# Editing a nanobody against a Streptomyces oxidoreductase

The target was an SDR family oxidoreductase from Streptomyces.

Target sequence: MPGGAAGRSLGESTAQDWTTTWELNAGHSARLAAAALPHLRAAGGGAVVVIASISGWKPGPQAQYGAAKAAQIHLVSSLARELGPDNIRVNAVSPGSMLIPGKRWDRMRTEDPAAYERFLDEFPARSLVSPVEVAEVVAFLLSDGARGISGANIPVDRAQNAPTPDGY

Starting nanobody, numbered sequentially along the chain: EVQLVESGGGLVQPGGSLRLSCAASGFTLSGENMAWFRQAPGKEREFVAESAEVFMLFYGASVVGRFTMSRDDSKNTVYLQMNSLRAEDTAVYYCAALVLTESGEVTTYWGQGTLVTVSS

Predicted structure:
Amino acid sequence: MPGGAAGRSLGESTAQDWTTTWELNAGHSARLAAAALPHLRAAGGGAVVVIASISGWKPGPQAQYGAAKAAQIHLVSSLARELGPDNIRVNAVSPGSMLIPGKRWDRMRTEDPAAYERFLDEFPARSLVSPVEVAEVVAFLLSDGARGISGANIPVDRAQNAPTPDGY
Amino acid sequence: EVQLVESGGGLVQPGGSLRLSCAASGFTLSGENMAWFRQAPGKEREFVAESAEVFMLFYGASVVGRFTMSRDDSKNTVYLQMNSLRAEDTAVYYCAALVLTESGEVTTYWGQGTLVTVSS
């Protein structure tokens, strides 16, 4: 699967793990965008959405993944400026933790419900983002209503990673 | 052998909807770059949409906001949901697998196409 990470903690990850993680995220995205560019130009422009992640700025256990996602988000803003003259809009959607059947958080719900309940404390509404909710934002960014939006990174995380003052 | 078989085309009235399917065999859909193109009679082939797995979506200007591409890896199938159809959408629609080489060249595998006619 494009996207994802190789390696573990900083001390347990190799240079190859970092290179692999870069290519799975930002490198792959850049190459795919370059390959699509002639098609988009021939079509008179278009819209591009990159699914990134709040891991691009929310710290997590695999620094290589967060770093690669940060690079992916920056790529979006760079391409939005470069490709704007071609009538091409480029935006990122950055989901928070998603409840996907059979994946990490769904498995936690059944295998360690106490840990799952503590994890819900990251969400003011105590609910993870669903793939449908992410898809709805993607659809908006691809609509005429979003024609003035390019170079943006839109978090869809139910405030999972929204900053707040301590004790406020 | 890579094979792509489109289905779901047909006659629809303006403003209507259709959902096209593309069943893939000879490779696993997961991890592949899949696209839809279309060709109206007497016209050059036009890019419609591309999904690079689940994390990059590209849509051509003429279909932005109206068409949605999706995939179901369990069925090895990609879809094109076409809404708010217009007469200008009449074309043969082709599913494609776009394989990017290390040199940056693209090898394209094409389906045989499915006809969509938008007419009163």

All structures and binding effects described here came from computation, and none was measured.

## F55L and F58Q

The first variant changed two CDR2 residues of the starting nanobody. Phe55 had rested against the target's Pro2, Gly3 and Ile51, with a backbone hydrogen bond to Ile51, while Phe58 touched target Leu32, Ala33, Ala36 and Val48. The pair was predicted to destabilize the complex severely, so the start remained the incumbent, the best design so far. No reliable binding pose emerged. Polar glutamine may have suited that greasy patch poorly, but the edits were not tested separately.

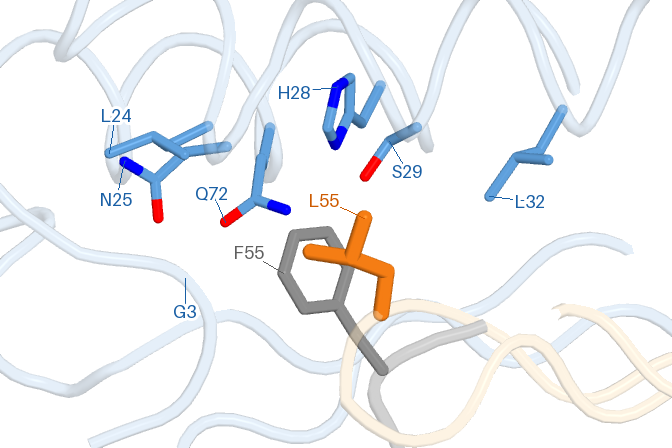
F55L near target Gly3, His28 and Leu32, with the old side chain gray, the new one orange and target residues blue. These views use one predicted model apiece and draw its polar contacts as dashes; a bond that most other predictions lack is treated as absent in the text.

## E53W and Y59M

In CDR2, Glu53 had no consistent partner, whereas Tyr59 touched target Leu142 and formed a backbone hydrogen bond with Ala47. These edits were expected to hurt. Trp53 reached target Pro2, and Met59 kept the hydrogen bond but let go of Leu142. Nearby, framework Gly65 lost its own bond to Leu142, suggesting that the tyrosine had helped seat this stretch.

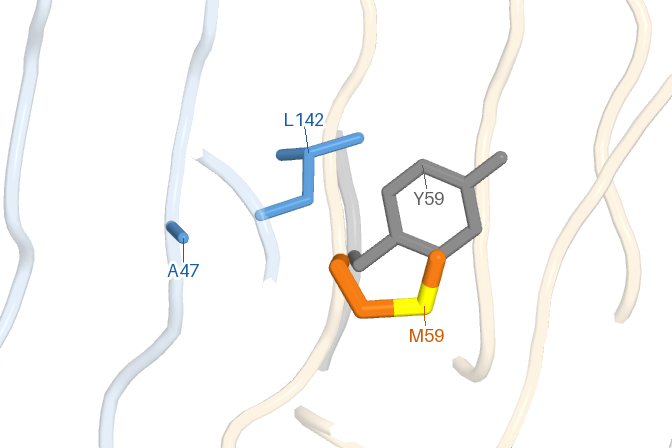
Y59M beside target Ala47 and Leu142.

## E53I and L100E

This variant paired another replacement of the unengaged Glu53 with an edit to CDR3's Leu100, which grazed target Arg31. It was expected to reduce affinity. Ile53 met target His28 and Leu32, but Glu100 found no lasting partner. Placing an acid near an arginine did not guarantee a salt bridge.

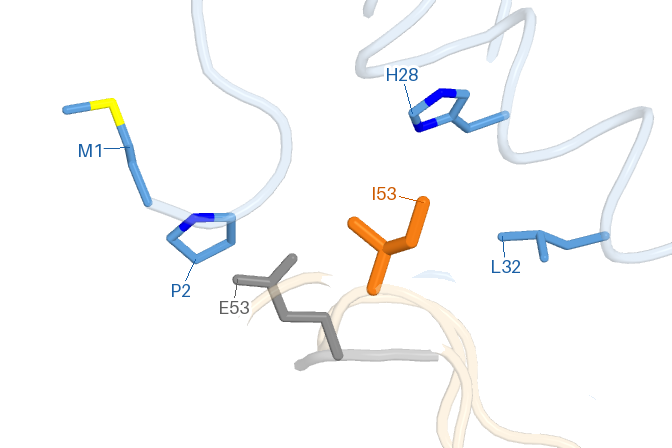
E53I with target Met1, Pro2, His28 and Leu32.

## V54W

Val54 in CDR2 had only brushed target Ile51. Tryptophan was predicted to be helpful, and this variant became the incumbent. The larger ring reached target Pro2, probably supplying nonpolar contact that valine was too short to make.

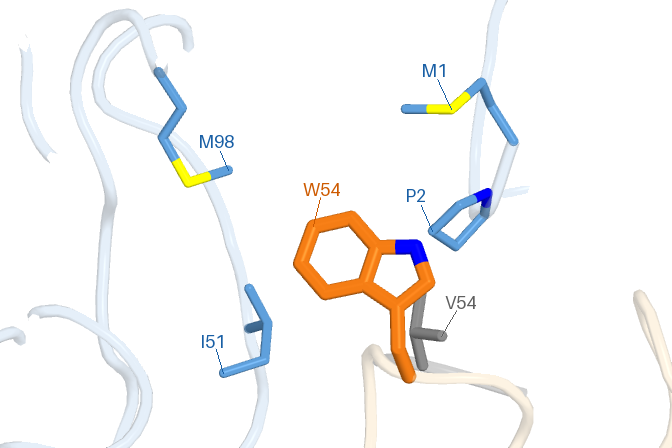
V54W among target Met1, Pro2, Ile51 and Met98.

## F55Y and F58S

In the new incumbent, Phe55 lay against target Pro2, His28 and Ile51, and Phe58 still covered Leu32, Ala33, Ala36 and Val48. Replacing both was predicted to be very harmful, and the nanobody could not be placed with confidence. As in the first variant, position 58 had become polar opposite nonpolar residues, although the hydroxyl added at 55 could also have contributed.

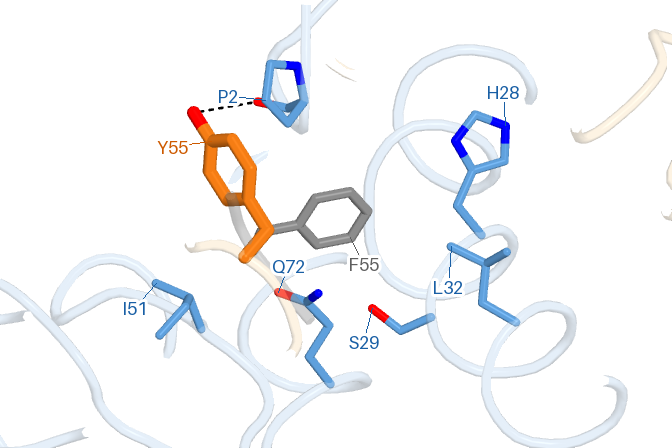
F55Y near target Pro2, His28, Leu32 and Ile51.

## F55G and F58L

Here Phe55 gave up its side chain, and with it the ring that touched target Pro2, His28 and Ile51, while Phe58 became a smaller hydrophobe. The combination was expected to hurt. Gly55 retained just the backbone bond to Ile51. Leu58 touched the target's strand at Val48 but missed the helix carrying Leu32 and Ala36, so lost packing at either position was a plausible cause.

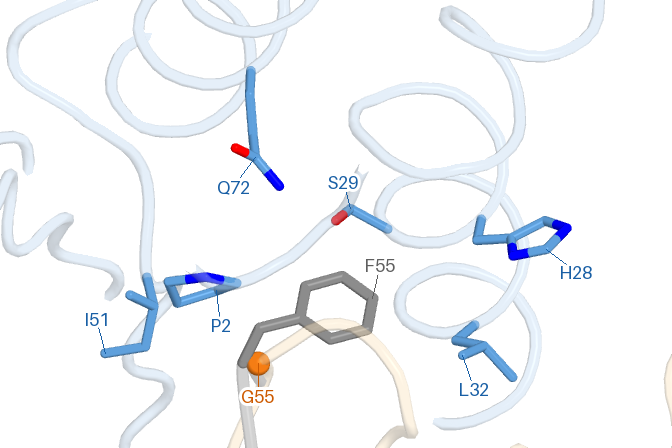
F55G with target Pro2, His28, Leu32 and Ile51.

## F55V

This time Phe55, with the same target neighbors, was edited alone. Valine was expected to reduce affinity. It preserved the Ile51 hydrogen bond and the contact with Pro2, but no longer packed against His28 or Ile51. With the rest of this loop unchanged, the smaller side chain apparently filled the space less well.

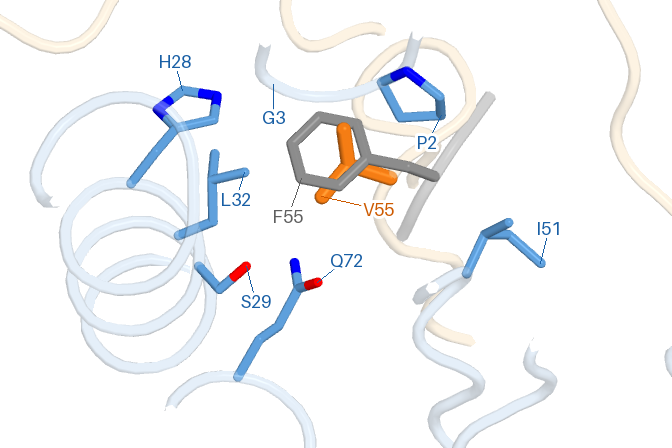
F55V near target Pro2, Gly3, His28 and Ile51.

## E53I and F55G

Both Glu53 and Phe55 touched target Pro2 in the incumbent, with Phe55 also reaching His28 and Ile51. A large loss of affinity was predicted for this pair. Ile53 made no stable contact, and Gly55 held only its backbone bond. The loop seemed to loosen more widely: binder Trp54 left Pro2, and binder Ala52 and Met56 left Leu32.

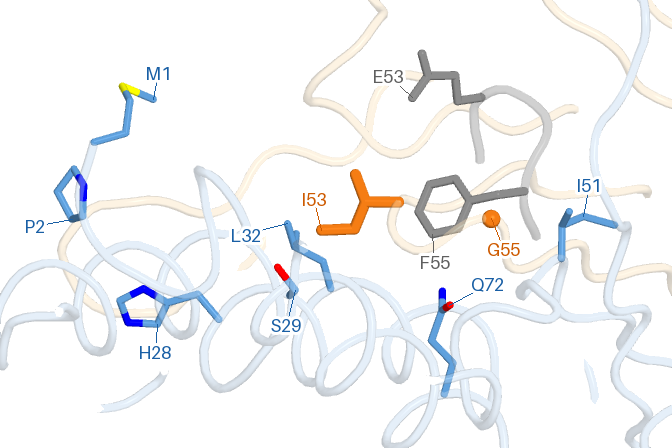
F55G and E53I with target Pro2, His28, Leu32 and Ile51.

## F55M and M56L

Alongside Phe55 and its contacts with target Pro2, His28 and Ile51, this variant changed CDR2's Met56, which sat against Ser29, Leu32 and Val50. It was predicted to destabilize the complex markedly. Leu56 kept those partners, but Met55 made only the backbone bond, and binder Leu100 slipped off Arg31. Lost packing may have mattered, though the contacts did not fully explain so large a drop.

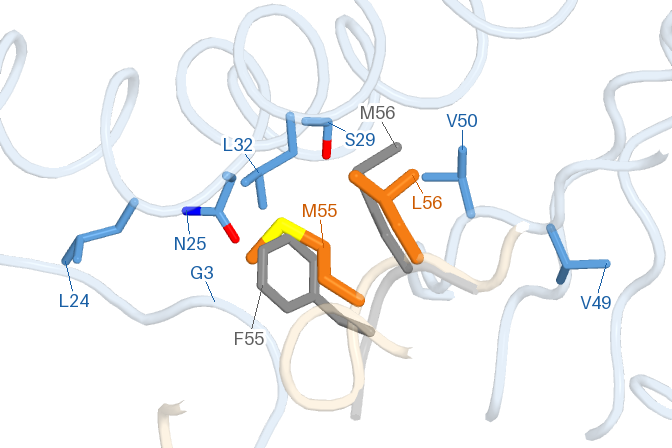
F55M and M56L near target Ser29, Leu32, Val49 and Val50.

## F55V and F58M

Valine again replaced Phe55 beside target Pro2, His28 and Ile51, now with methionine replacing Phe58 at the Leu32, Ala33, Ala36 and Val48 patch. Together they were expected to enhance affinity, and both were carried forward. Val55 touched His28 and kept its backbone bond, while Met58 spanned Ala36 and Val48. Binder Trp54 moved from Pro2 to a nonpolar site formed by target Met98, Pro131 and Val134.

Because F55V alone had been expected to hurt, F58M made the difference in this background. Its flexible chain may have let the loop settle into a new fit.

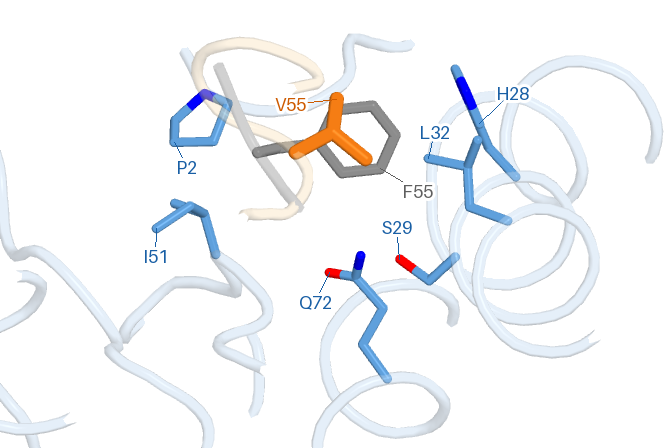
F55V with target Pro2, His28, Leu32 and Ile51.

## A52F and W54I

Ala52 in CDR2 scarcely reached target Leu32, and Trp54 now occupied the site at Met98, Pro131 and Val134. This pair was predicted to be harmful. Phe52 gained His28 and Leu32, but Ile54 merely skimmed Pro2 and Ile51. Vacating the tryptophan's site was the likely cost, in keeping with the earlier preference for tryptophan over valine.

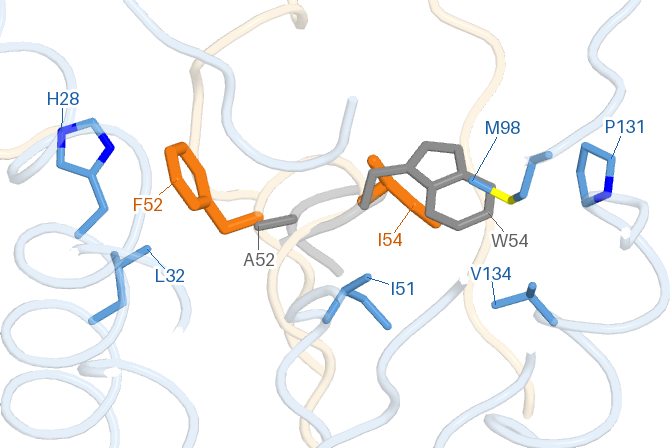
W54I and A52F with target His28, Leu32, Met98, Pro131 and Val134.

## L57Q

Leu57 in CDR2 formed a backbone hydrogen bond with target Val49 and leaned on Leu142. Glutamine was predicted to be harmless but no improvement, so leucine stayed. Both interactions survived, suggesting that this position depended more on its backbone than on a fully nonpolar side chain.

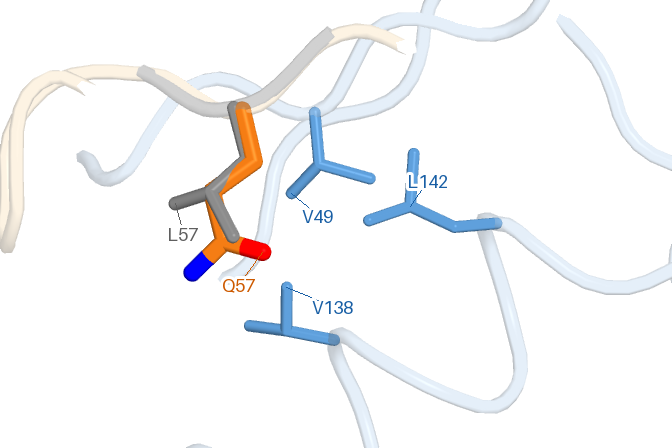
L57Q beside target Val49, Val138 and Leu142.

## M56F and M58L

Both methionines lay between the target's helix and strand: Met56 against Ser29, Leu32, Ala33, Val48 and Val50, and Met58 against Ala36 and Val48. Exchanging them was expected to hurt badly. Phe56 lost Ala33 and Val48, and Leu58 lost Ala36. The replacements were still hydrophobic, so shape was the probable problem, with a rigid ring or branched chain fitting less well than methionine.

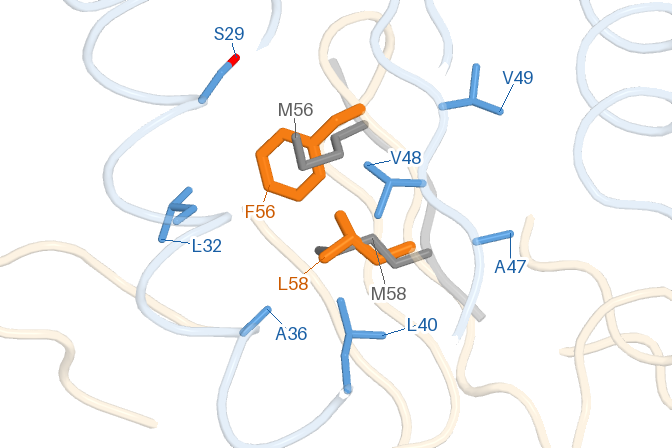
M56F and M58L near target Ser29, Leu32, Ala36 and Val48.

## Y59H

Tyr59 still made its backbone bond to target Ala47 and its contact with Leu142. Histidine was expected to reduce affinity sharply. It kept both interactions, although binder Met56 lost target Val50. The contacts offered little explanation, but the smaller, more polar ring may have supported this region less well.

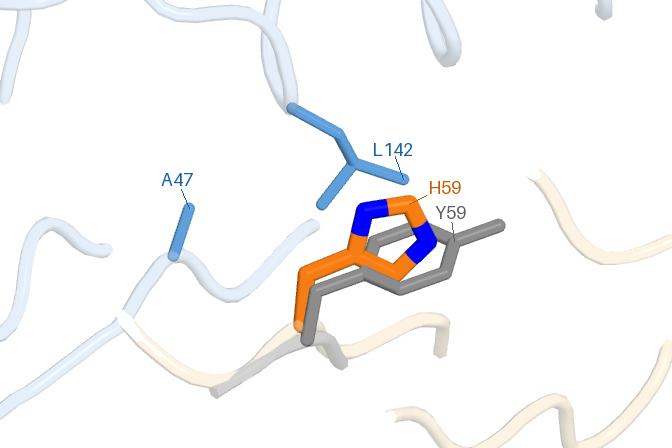
Y59H beside target Ala47 and Leu142.

## V55G

Val55 touched target His28 and was hydrogen-bonded through its backbone to Ile51. Removing its side chain was predicted to destabilize the complex. The bond persisted, but the His28 contact disappeared and binder Trp54 left Met98, Pro131 and Val134. Glycine's flexibility may have made the neighboring tryptophan harder to hold in place.

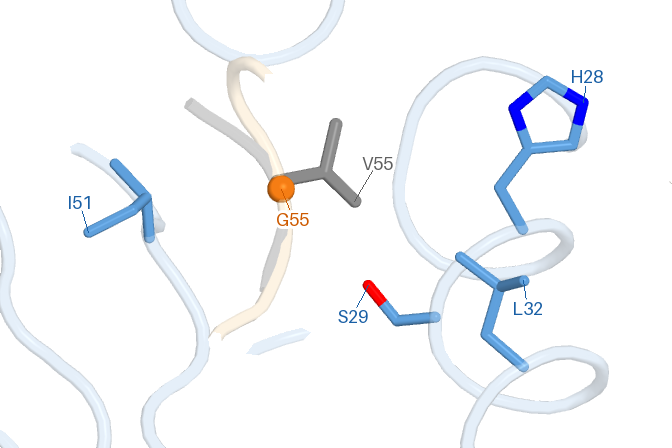
V55G with target His28, Ser29, Leu32 and Ile51.

## V55I

The same Val55, next to target His28 and Ile51, was then lengthened by one carbon. This was predicted to make little difference, and valine was retained. Ile55 kept the backbone bond without touching His28, so that contact appeared dispensable. Both residues branch close to the backbone, which tends to favor an extended strand.

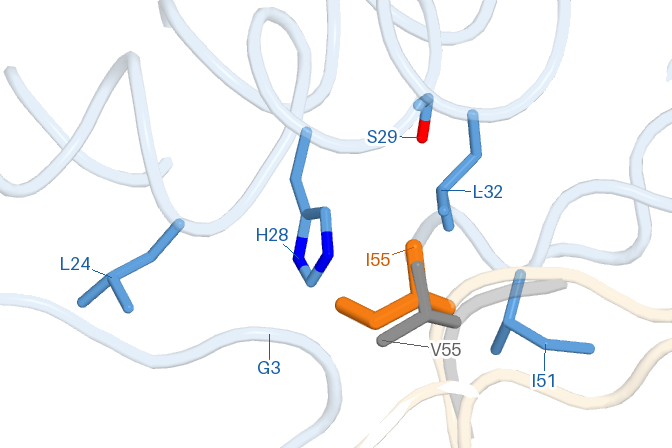
V55I near target His28, Ser29, Leu32 and Ile51.

## A52M and L98V

Ala52 had only a marginal contact with target Leu32, and the binder's Leu98 in CDR3 had no regular partner. The edits were predicted to stabilize the complex, and both entered the incumbent. Met52 settled against Leu32, taking over a contact that binder Met56 lost, and binder Leu57 gained Ile51. Val98 stayed off the target. Methionine's reach was the more visible explanation, but an indirect effect of L98V could not be excluded.

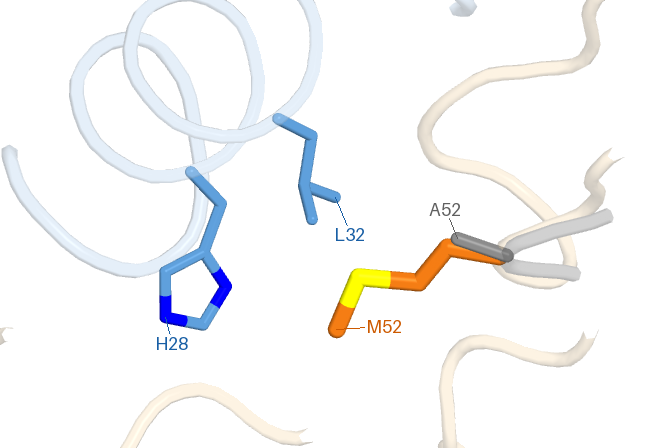
A52M beside target His28 and Leu32.

## Y59N and G104T

Tyr59 engaged target Ala47 and Leu142, while the backbone of CDR3's Gly104 formed a hydrogen bond with Arg31. Changing both was predicted to be highly harmful, and no dependable pose was found. Asparagine lacked tyrosine's broad ring, consistent with the earlier losses at 59. Threonine might also have disturbed a loop shape that needed glycine.

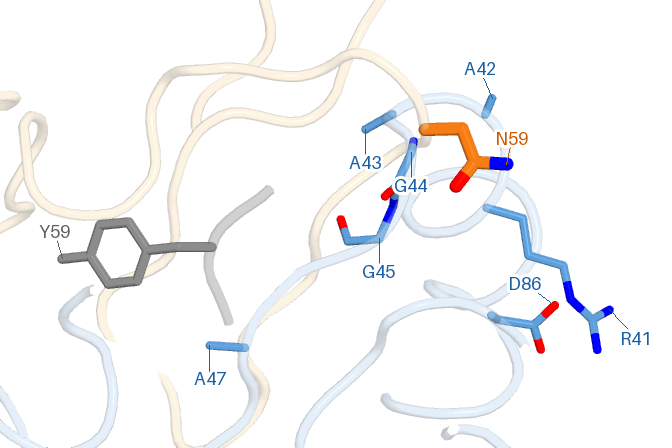
Y59N, with the variant overlaid on the incumbent's pose, near target Gly44, Gly45 and Ala47.

## The resulting nanobody

The best design carried A52M, V54W, F55V, F58M and L98V. It was expected to bind much more strongly than the start, and its interface was modelled with confidence.

Final sequence: EVQLVESGGGLVQPGGSLRLSCAASGFTLSGENMAWFRQAPGKEREFVAESMEWVMLMYGASVVGRFTMSRDDSKNTVYLQMNSLRAEDTAVYYCAAVVLTESGEVTTYWGQGTLVTVSS

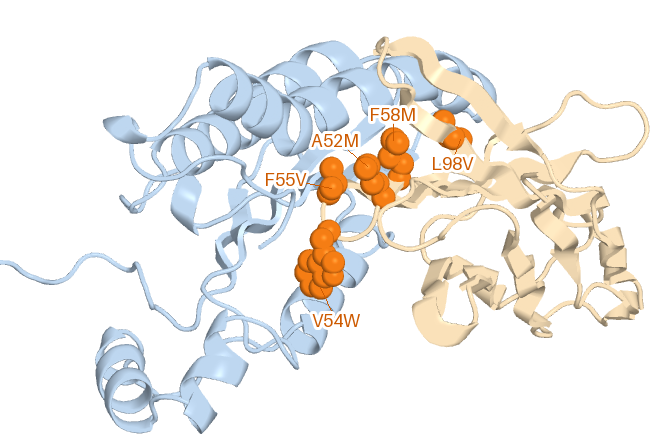
The whole final complex, with the target pale blue, the binder pale orange and side chains that differ from the start as orange spheres.

## What this target wants from a binder

The predictions favored a CDR2 that ran along the target's strand like an added piece of β-sheet. Binder positions 55, 57 and 59 formed backbone hydrogen bonds with target Ile51, Val49 and Ala47, and framework Ala61 continued the pattern at Gly45. Around this core, framework Phe37 and Phe47 met target His39, while CDR3's Leu100 and Gly104 engaged Arg31, although no single edit tested their importance.

Side-chain shape appeared to decide the fit. The preferred set was tryptophan at 54 for the target's Met98, Pro131 and Val134 site, methionines at 56 and 58 between helix and strand, and tyrosine at 59 against Leu142. Methionine at 52, against Leu32, was favored in company with Val98. Position 55 depended on its neighbors: phenylalanine beat valine alongside Phe58, whereas valine and isoleucine served about equally alongside Met58. Position 57 accepted leucine or glutamine.

The predictions argued against glycine at 55 and against replacing Tyr59 with the smaller residues tried. With less certainty, because the edits came in pairs, they also disfavored polar residues or leucine at 58, leucine or phenylalanine at 56, isoleucine at 54, and hydrophobic replacements for Glu53.